This target is the Fibronectin type-III domain-containing protein from Geobacteraceae, and the binder is an antibody Fv whose two chains, VH and VL, are each numbered sequentially from their first residue.

Target sequence: MLLGTGFDVKPVVKSSNAAYYLGAPGNFRVSRSEVSGELMVTATREKFAASYYLEICEGDVTEEGWKPVDTYVRCFRIVVAGLVPGKRYTFRIRGIGSKGVGPWATSATIMCV

Starting binder, which served as the first template (the best design so far, on which each new edit was made): VH: QVQLVESGGGVVQPGRSLRLSCAASGFTSDDDEMHWVRQAPGKGLEWVAVMNDEFDFEDYVDSVKGRFTISRDNSKNTLYLQMNRLRAEDTAVYYCARRPGSDFYPDSSYFYTSKIVWGQGTTVTVSS VL: DIQMTQSPSSLSASVGDRVTITCRASQGVSSWVGWYQQKPGKAPKRLIYAASKLESGVPSRFSGSGSGTEFTLTISSVQPEDFVTYYCLQTRGYSLTFGGGTKVEIK

Folding the sequences together gives this model.
Amino acid sequence: MLLGTGFDVKPVVKSSNAAYYLGAPGNFRVSRSEVSGELMVTATREKFAASYYLEICEGDVTEEGWKPVDTYVRCFRIVVAGLVPGKRYTFRIRGIGSKGVGPWATSATIMCV
Amino acid sequence: QVQLVESGGGVVQPGRSLRLSCAASGFTSDDDEMHWVRQAPGKGLEWVAVMNDEFDFEDYVDSVKGRFTISRDNSKNTLYLQMNRLRAEDTAVYYCARRPGSDFYPDSSYFYTSKIVWGQGTTVTVSS
Amino acid sequence: DIQMTQSPSSLSASVGDRVTITCRASQGVSSWVGWYQQKPGKAPKRLIYAASKLESGVPSRFSGSGSGTEFTLTISSVQPEDFVTYYCLQTRGYSLTFGGGTKVEIK
Repeated sequence: MLLGTGFDVKPVVKSSNAAYYLGAPGNFRVSRSEVSGELMVTATREKFAASYYLEICEGDVTEEGWKPVDTYVRCFRIVVAGLVPGKRYTFRIRGIGSKGVGPWATSATIMCV
Repeated sequence: QVQLVESGGGVVQPGRSLRLSCAASGFTSDDDEMHWVRQAPGKGLEWVAVMNDEFDFEDYVDSVKGRFTISRDNSKNTLYLQMNRLRAEDTAVYYCARRPGSDFYPDSSYFYTSKIVWGQGTTVTVSS
Repeated sequence: DIQMTQSPSSLSASVGDRVTITCRASQGVSSWVGWYQQKPGKAPKRLIYAASKLESGVPSRFSGSGSGTEFTLTISSVQPEDFVTYYCLQTRGYSLTFGGGTKVEIK
């Protein structure tokens, strides 16, 4: 859903809550490897994330189509195996911090080979 | 082709600090995987640290966590290793190494086969 | 992290001998293993990449094989310049994990 404002709004940080901004992981990319049935995803580290939660969607992206992959301590060079060659996949990733979860970053759609 | 030249090695006492530099000549990218690898006298090669600027990623071998910091100054095309609280077991030749960043279009298998460029090494001796 | 167990740690050979060096990975690394040669005082030089592909300019007496967890470097007929140290390296992960090395010595 595209919001109609066109401006970037960050949460207000409250000193009493020690709330730290937890954004969507930047530069979220997906790529192939030479191993059939594998895709690799990488995102820029979020300073206040303790871990990252990854989901995958096969085919056309729908809200009901997102399936869990796993939670990772690092978002650098995550390998997702057991995929079906010839199918198209999209990923989304979010940081998890002490105060909850951040916004999703969504990858391009790529065909697994 | 990228070439790497290390400097900053020397003889220091335990507990002291030393900063190694690795000057790159030729084009480097924020997506390059920049490494430090060391080799103690008469021993094998040991990976020490890695960074990737594009993804704000760094990691270290456990024995140096909290003591060593990898960093990069892209305006000088230079990689650094700040080594604090040095120990005798840190005595080694230190190599910097570069694995070129992957092209995420359309096939990244190139990354796993890309040639790692090595520097010549700089010697660090930690002894009383 | 992925551990690479290389064997033997040393071996003796005569010029012309066939030499075989093995590495085992603690978990699957597909074909992402390189073989490196290191002469004293020099940085490692890649001989083999992707388990079995020969680096440009490397003599054809060097060959590699394997996938998954077990990998082999073979020198079909050892030459005088080959009596140096060899390392396997896994490149699937970001921590470049080397085998312990194999020193090939003249008998």

Every structure and every binding outcome described here was computed by a structure prediction model; none was measured in a laboratory.

The first design carried p.Phe111Tyr in VH, in CDR-H3. Compared with the template, it was predicted to preserve affinity for the target. Phe111 had packed against the target's Arg77; Tyr111 kept that packing and added a hydrogen bond to the same arginine. Nearby, VH Glu33 gave up its salt bridge with Arg77 and packed on the target's Phe76 instead, while VH Arg99 no longer sat close to Arg77, a pairing of like charges. The gains and losses may roughly have cancelled. The template stayed as it was.

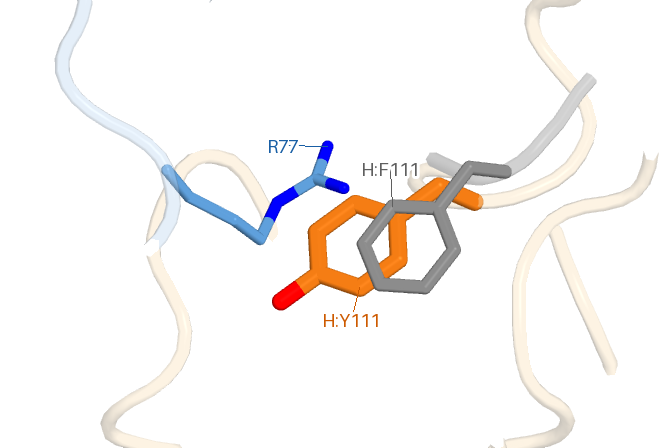
Close-up of p.Phe111Tyr in VH, with the old side chain in gray, the new one in orange and the target's Arg77 in blue. Dashes in these pictures mark polar contacts in a single prediction; only those that persist from model to model count as bonds in the text.

Next came p.Glu54Phe in VH, in CDR-H2. Against the template, this variant was predicted to bind tighter. Glu54 had formed a salt bridge with the target's Arg29, and its backbone had hydrogen-bonded to Asn27 and Thr44. Phe54 gave up the salt bridge and the backbone bond to Asn27, kept the one to Thr44, and packed its ring on Asn27 and Arg29. A plausible reason is that a large aromatic side chain covered more of this patch than the acid had, enough to outweigh a lost charge pair. The edit was carried forward into the template.

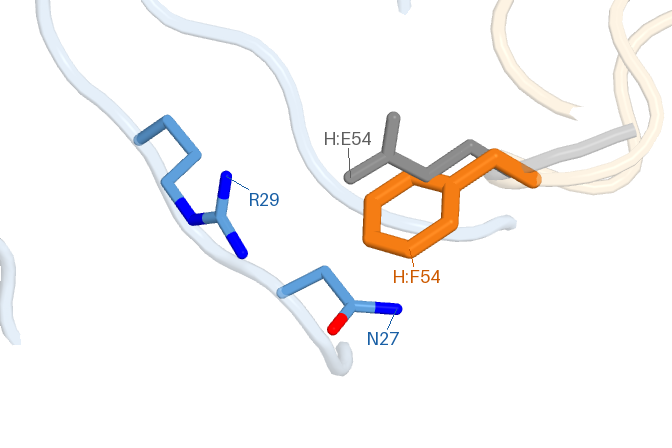
Close-up of p.Glu54Phe in VH, with the target's Asn27 and Arg29.

The following design tested p.Phe57Leu in VH, also in CDR-H2. After this edit, the binder was predicted to hold on to the target far more loosely than the template did. Phe57 had packed on the target's Arg74 and Phe76. For Leu57 the model reached no pose firm enough to read contacts from, so the structure offers little explanation. Leucine is smaller than phenylalanine and has no aromatic ring, which may be part of the reason. The edit was dropped.

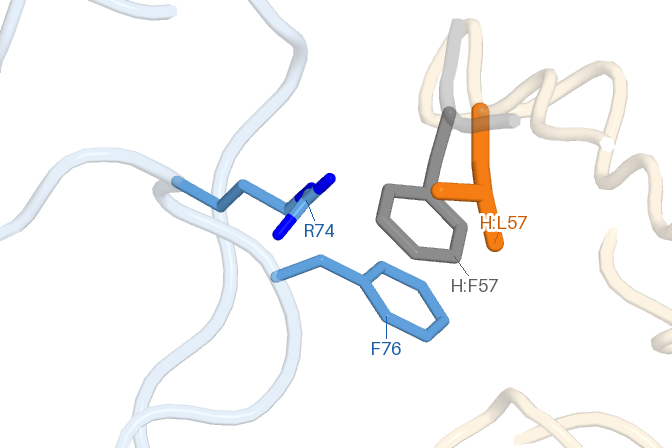
Close-up of p.Phe57Leu in VH, with the target's Arg74 and Phe76.

The same position was then given a charge, with p.Phe57Glu in VH. Predicted binding after this edit was far weaker. Glu57 still packed on the target's Phe76 but no longer on Arg74, and no salt bridge to that arginine appeared in the model, although the charges are opposite. Elsewhere, VH Phe55 lost its packing on Asn27 and VH Phe104 its packing on Arg29. A charged side chain is probably a poor partner for the ring of Phe76. The template kept Phe57.

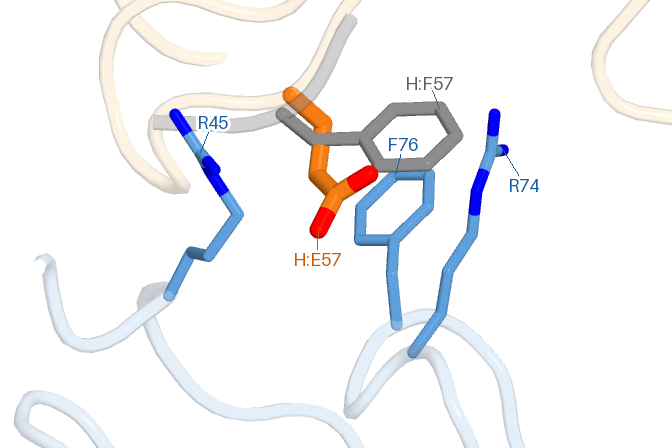
Close-up of p.Phe57Glu in VH, with the target's Arg45, Arg74 and Phe76.

Attention moved to CDR-H3 with p.Thr113Pro in VH. With this edit, the association of the binder with the target was predicted to improve by a large margin. Thr113 had made no steady contact, and Pro113 only grazed the target's Glu34, so its own contacts cannot account for the result. What changed was the whole pose. VH Asp107 gained a salt bridge with the target's Arg32, and VH Ser109 a hydrogen bond to Arg32 and packing on Ile110. In exchange, the backbone hydrogen bonds from Phe54 to Thr44 and from Phe55 to Arg45 were lost. Proline stiffens a backbone, so it may have favored a loop shape that suited this new pose. The edit joined p.Glu54Phe in the template.

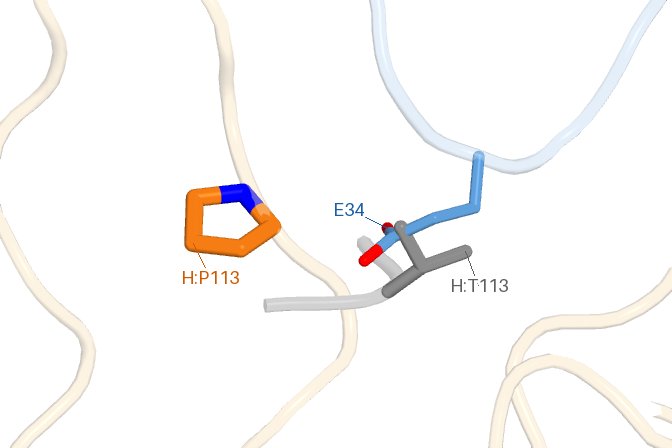
Close-up of p.Thr113Pro in VH, with the old binder laid onto the new pose and the target's Glu34 shown.

On this new template, the next design made p.Asn52Thr in VH, in CDR-H2. Compared with the template, it was predicted to reduce affinity for the target greatly. Both Asn52 and Thr52 packed on the target's Phe76, so the contact at the edited position does not explain the drop. The differences lay in CDR-H3: Asp107 lost its salt bridge with Arg32, Ser109 swapped its side-chain hydrogen bond to Arg32 for a backbone one, and Tyr110 no longer packed on Arg29. Losing the charge pair may have contributed. Asn52 stayed.

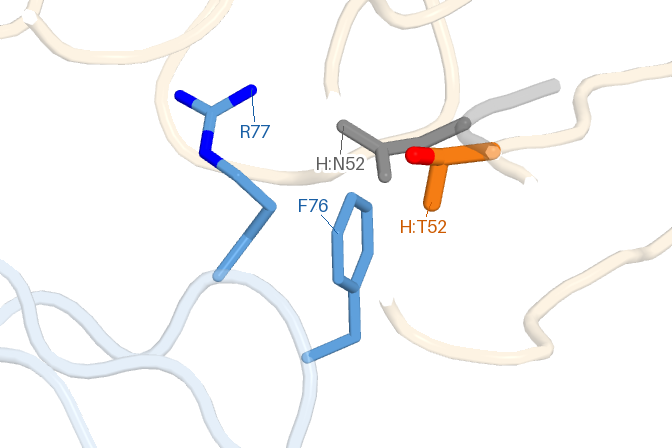
Close-up of p.Asn52Thr in VH, with the target's Phe76 and Arg77.

Position 57 came up again, this time with p.Phe57Gly in VH. Against the template, the variant was predicted to bind far weaker. Phe57 had again packed on the target's Arg74 and Phe76, and the model placed Gly57 with too little confidence to list any contacts. Glycine has no side chain to fill the space left by the ring, which is a likely reason. The template was unchanged.

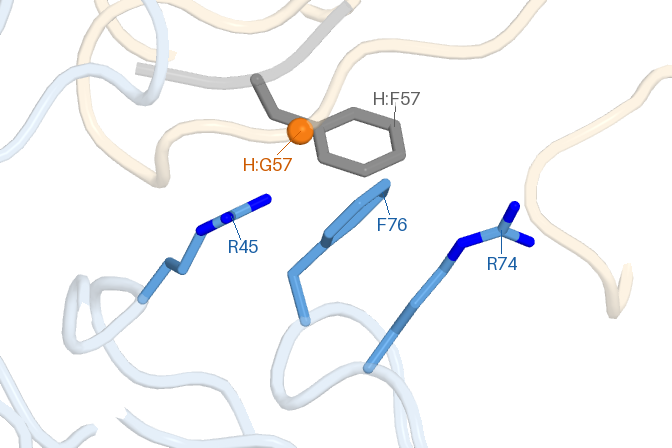
Close-up of p.Phe57Gly in VH, with the target's Arg45, Arg74 and Phe76.

The neighboring aromatic was edited next, with p.Phe55Leu in VH. After this edit, the binder was predicted to hold on to the target far more loosely than the template did. Phe55 had packed on five target residues: Asn27, Arg29, Thr42, Ala43 and Phe76. Leu55 packed on only two, Thr44 and Phe76. New backbone hydrogen bonds from VL Thr91 and Arg92 to the target's Arg77 did not make up for this. The smaller side chain probably could not span the same surface. Phe55 was kept.

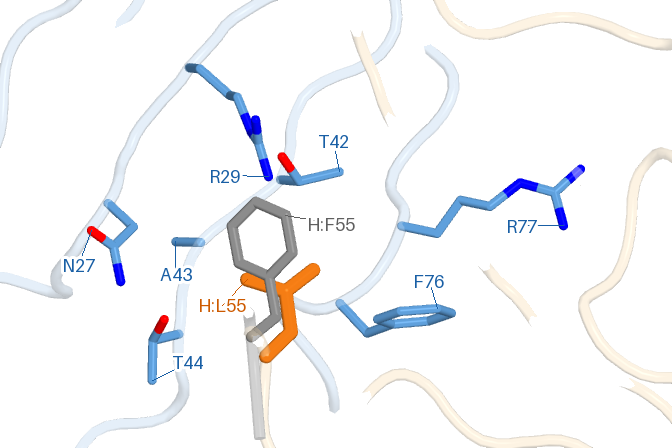
Close-up of p.Phe55Leu in VH, with the target's Asn27, Arg29, Thr42, Ala43, Thr44, Phe76 and Arg77.

The first light-chain edit was p.Ser31Lys in VL, in CDR-L1. Predicted binding after it was weaker. Serine and lysine both packed on the target's Val35, so the local contact says little. At a distance, VH Asp107 lost its salt bridge with Arg32, and VH Lys65 and Arg99 came close to the target's Arg74 and Arg77, placing like charges together. One more positive charge may be unhelpful against a surface this rich in arginine, though the contacts do not prove it. The edit was not kept.

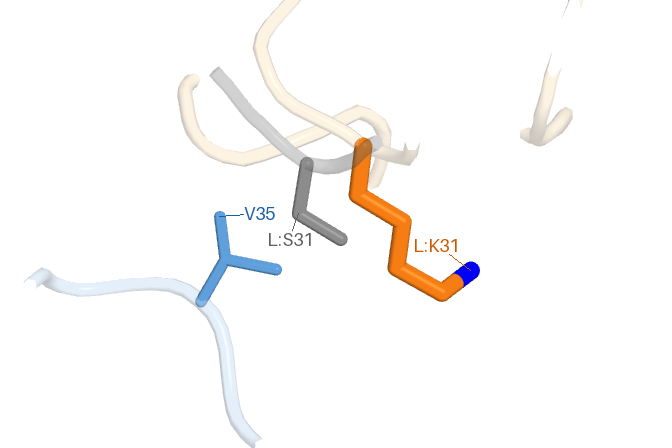
Close-up of p.Ser31Lys in VL, with the target's Val35.

Then came p.Arg92Thr in VL, in CDR-L3. With this edit, the association with the target was predicted to deteriorate sharply. Arg92 had formed a salt bridge with the target's Glu38 and packed on Val79; Thr92 made only slight contact with Arg77 and Val79. In VH, Tyr110 also lost its packing on Arg29 and its backbone hydrogen bond to Val30. Threonine is short and uncharged, so it could not replace the charge pair, and this probably mattered. Arg92 remained in the template.

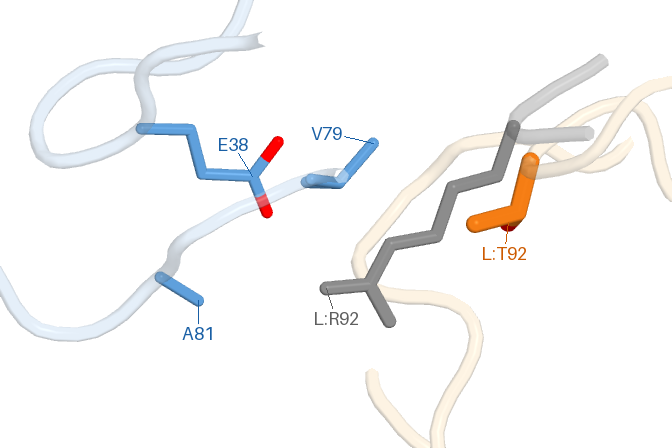
Close-up of p.Arg92Thr in VL, with the target's Glu38, Val79 and Ala81.

In the same loop, the next design made p.Tyr94Asn in VL. Compared with the template, it was predicted to reduce affinity for the target greatly. Tyr94 had hydrogen-bonded to the target's Arg74 and packed on both Arg74 and Phe76. Asn94 made only faint contact with Arg74, Phe76 and Arg77, and VH Asp107 lost its salt bridge with Arg32. Asparagine is polar but small and lacks a ring, so it likely gave up most of the packing. Tyr94 was retained.

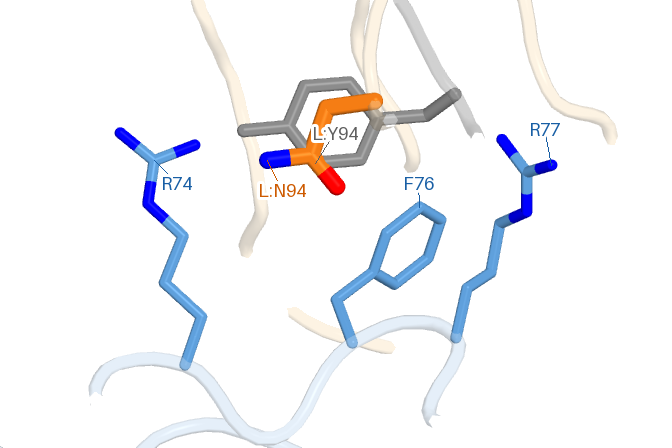
Close-up of p.Tyr94Asn in VL, with the target's Arg74, Phe76 and Arg77.

A gentler change at position 57 followed, p.Phe57Tyr in VH. Against the template, this variant was predicted to bind far weaker. Tyr57 kept the packing on the target's Arg74 and Phe76, so the local contacts do not explain the result. The added hydroxyl may have been poorly accommodated, but that is a guess. CDR-H3 changed as well: Asp107 lost its salt bridge with Arg32, and Ser109 lost both its side-chain hydrogen bond to Arg32 and its packing on Ile110. Phe57 stayed in place.

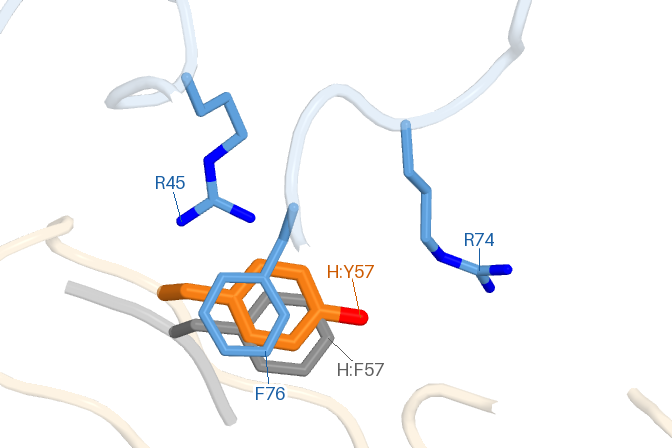
Close-up of p.Phe57Tyr in VH, with the target's Arg45, Arg74 and Phe76.

Position 55 was tried once more, with p.Phe55Ser in VH. After this edit, the binder was predicted to hold on to the target far more loosely than the template did. The broad packing of Phe55 was the contact at stake, and the model gave no reliable pose for Ser55 from which to read a replacement. Serine is small and polar, so it probably could not cover the surface that the ring had covered. The template was unchanged.

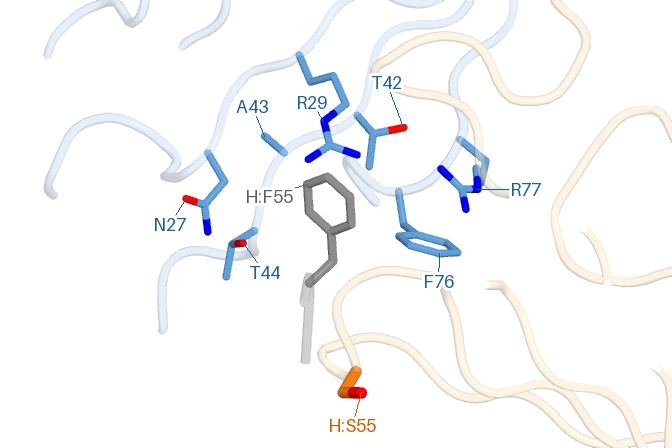
Close-up of p.Phe55Ser in VH, with the variant laid onto the earlier design's pose and the target's Asn27, Arg29, Thr42, Ala43, Thr44, Phe76 and Arg77 shown.

Back in CDR-L1, the next design carried p.Ser30Asp in VL. Predicted binding after this edit was far weaker. Ser30 had hydrogen-bonded to the target's Glu38; Asp30 instead placed a second negative charge close to that glutamate. Repulsion between the two acids is a likely reason. VH Asp107 also lost its salt bridge with Arg32, so the local clash of charges may not be the whole story. Ser30 was kept.

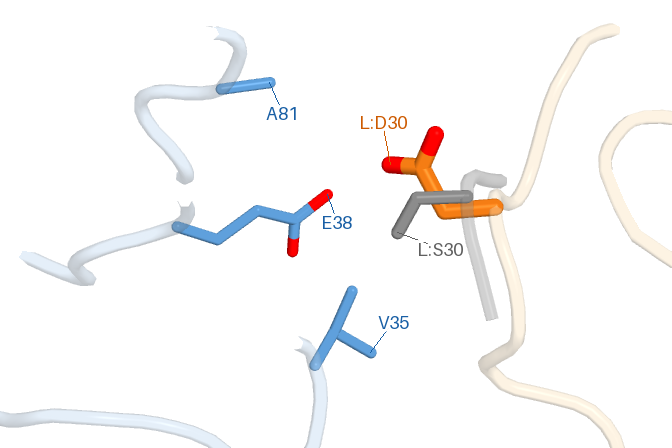
Close-up of p.Ser30Asp in VL, with the target's Val35, Glu38 and Ala81.

The arginine of CDR-L3 was then replaced by an aromatic residue, p.Arg92Tyr in VL. With this edit, the association with the target was predicted to deteriorate sharply. Tyr92 still packed on the target's Val79, and its backbone gained a hydrogen bond to Arg77, but the salt bridge with Glu38 was gone. As with threonine here, loss of the positive charge is the likeliest reason. The template kept Arg92.

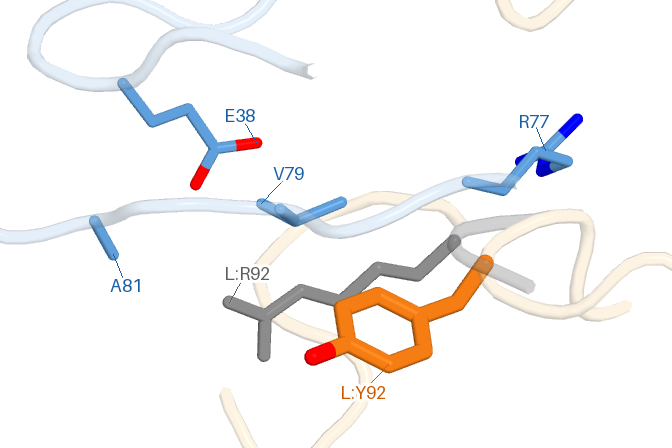
Close-up of p.Arg92Tyr in VL, with the target's Glu38, Arg77, Val79 and Ala81.

The next design returned to CDR-H3 with p.Pro113Tyr in VH. Compared with the template, it was predicted to reduce affinity for the target greatly. Tyr113 made more contact than proline had, packing on the target's Glu34 and hydrogen-bonding to it. Yet the pose shifted: Asp107 and Ser109 lost their contacts with Arg32, Ser109 left Ile110, and the backbone hydrogen bonds from Phe54 to Thr44 and Phe55 to Arg45 came back. Without proline's stiffness, the loop may no longer have favored the template's pose. Pro113 stayed.

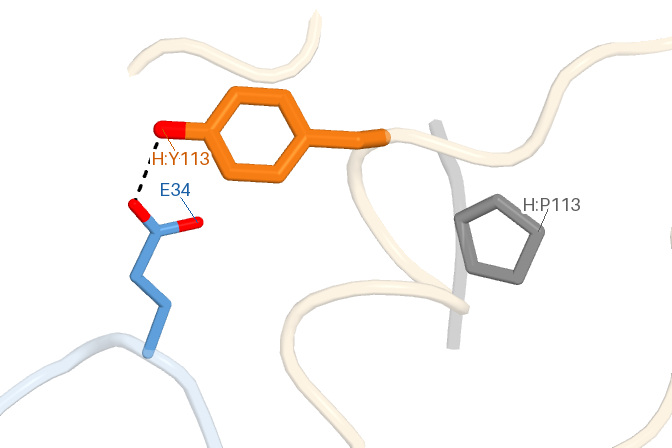
Close-up of p.Pro113Tyr in VH, with the old binder laid onto the new pose and the target's Glu34 shown.

The last design made p.Phe54Leu in VH. Against the template, it was predicted to bind weaker. Phe54 had packed on the target's Asn27 and Arg29; Leu54 lost that packing and kept only a backbone hydrogen bond to Thr44. VH Ser109 also stopped packing on Ile110. Leucine is greasy but smaller and not aromatic, which probably left this patch less well covered. The template did not change.

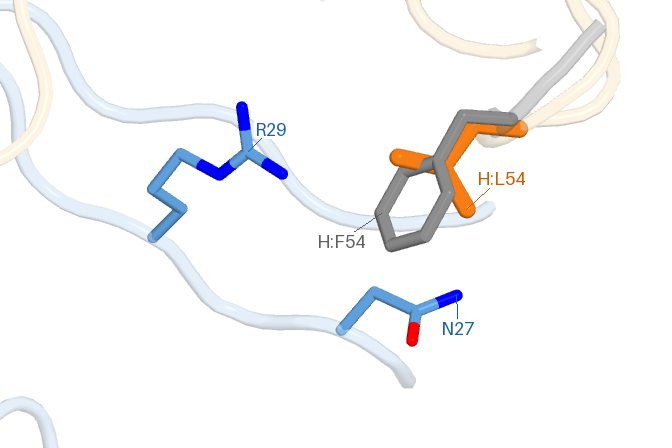
Close-up of p.Phe54Leu in VH, with the target's Asn27 and Arg29.

The best design overall was therefore the starting binder with p.Glu54Phe + p.Thr113Pro in VH, predicted to bind far tighter than the start.

Final binder: VH: QVQLVESGGGVVQPGRSLRLSCAASGFTSDDDEMHWVRQAPGKGLEWVAVMNDFFDFEDYVDSVKGRFTISRDNSKNTLYLQMNRLRAEDTAVYYCARRPGSDFYPDSSYFYPSKIVWGQGTTVTVSS VL: DIQMTQSPSSLSASVGDRVTITCRASQGVSSWVGWYQQKPGKAPKRLIYAASKLESGVPSRFSGSGSGTEFTLTISSVQPEDFVTYYCLQTRGYSLTFGGGTKVEIK

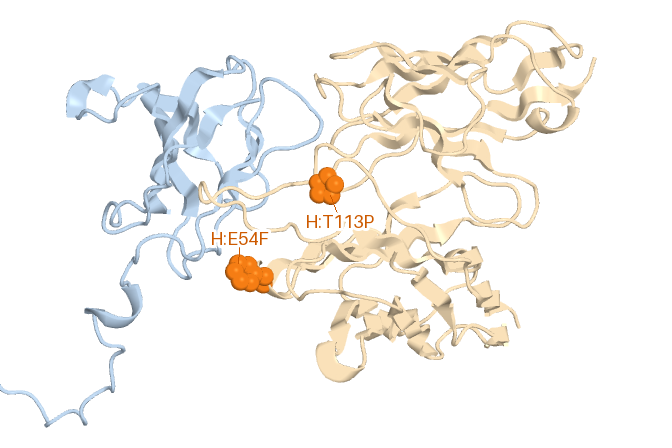
The whole final complex, with the target in pale blue, the binder in pale orange and the side chains that differ from the start as orange spheres.

What the predictions favored for this target was, first, a row of phenylalanines in CDR-H2. At VH 54, phenylalanine was preferred to both glutamate and leucine, beside the target's Asn27 and Arg29. At VH 55, leucine and serine both fell far short of the phenylalanine that spanned Asn27 to Phe76. VH 57 was stricter still: leucine, glutamate, glycine and even tyrosine were all predicted to be far worse, so a ring alone was not enough. Asn52 beside them was also best left alone, at least against threonine.

In VL, position 92 needed a positive charge to pair with the target's Glu38, and position 94 favored tyrosine over asparagine against Arg74 and Phe76. Position 30 favored a small, neutral serine near Glu38, where an acid should be avoided. Position 31 favored serine over lysine.

In CDR-H3, proline at VH 113 was preferred to threonine and tyrosine, apparently through the pose rather than through its own contacts. VH 111 tolerated phenylalanine or tyrosine, though this was tested only before the pose shifted. The target's many arginines also met acids in the final model, with VH Asp31, Glu33, Asp59 and Asp107 pairing with Arg29, Arg77, Arg74 and Arg32. None of those acids was edited, so their individual worth remains untested. The broader caution is that a contact kept, or even gained, at the edited residue did not guarantee a good prediction: the rest of the interface had to hold as well.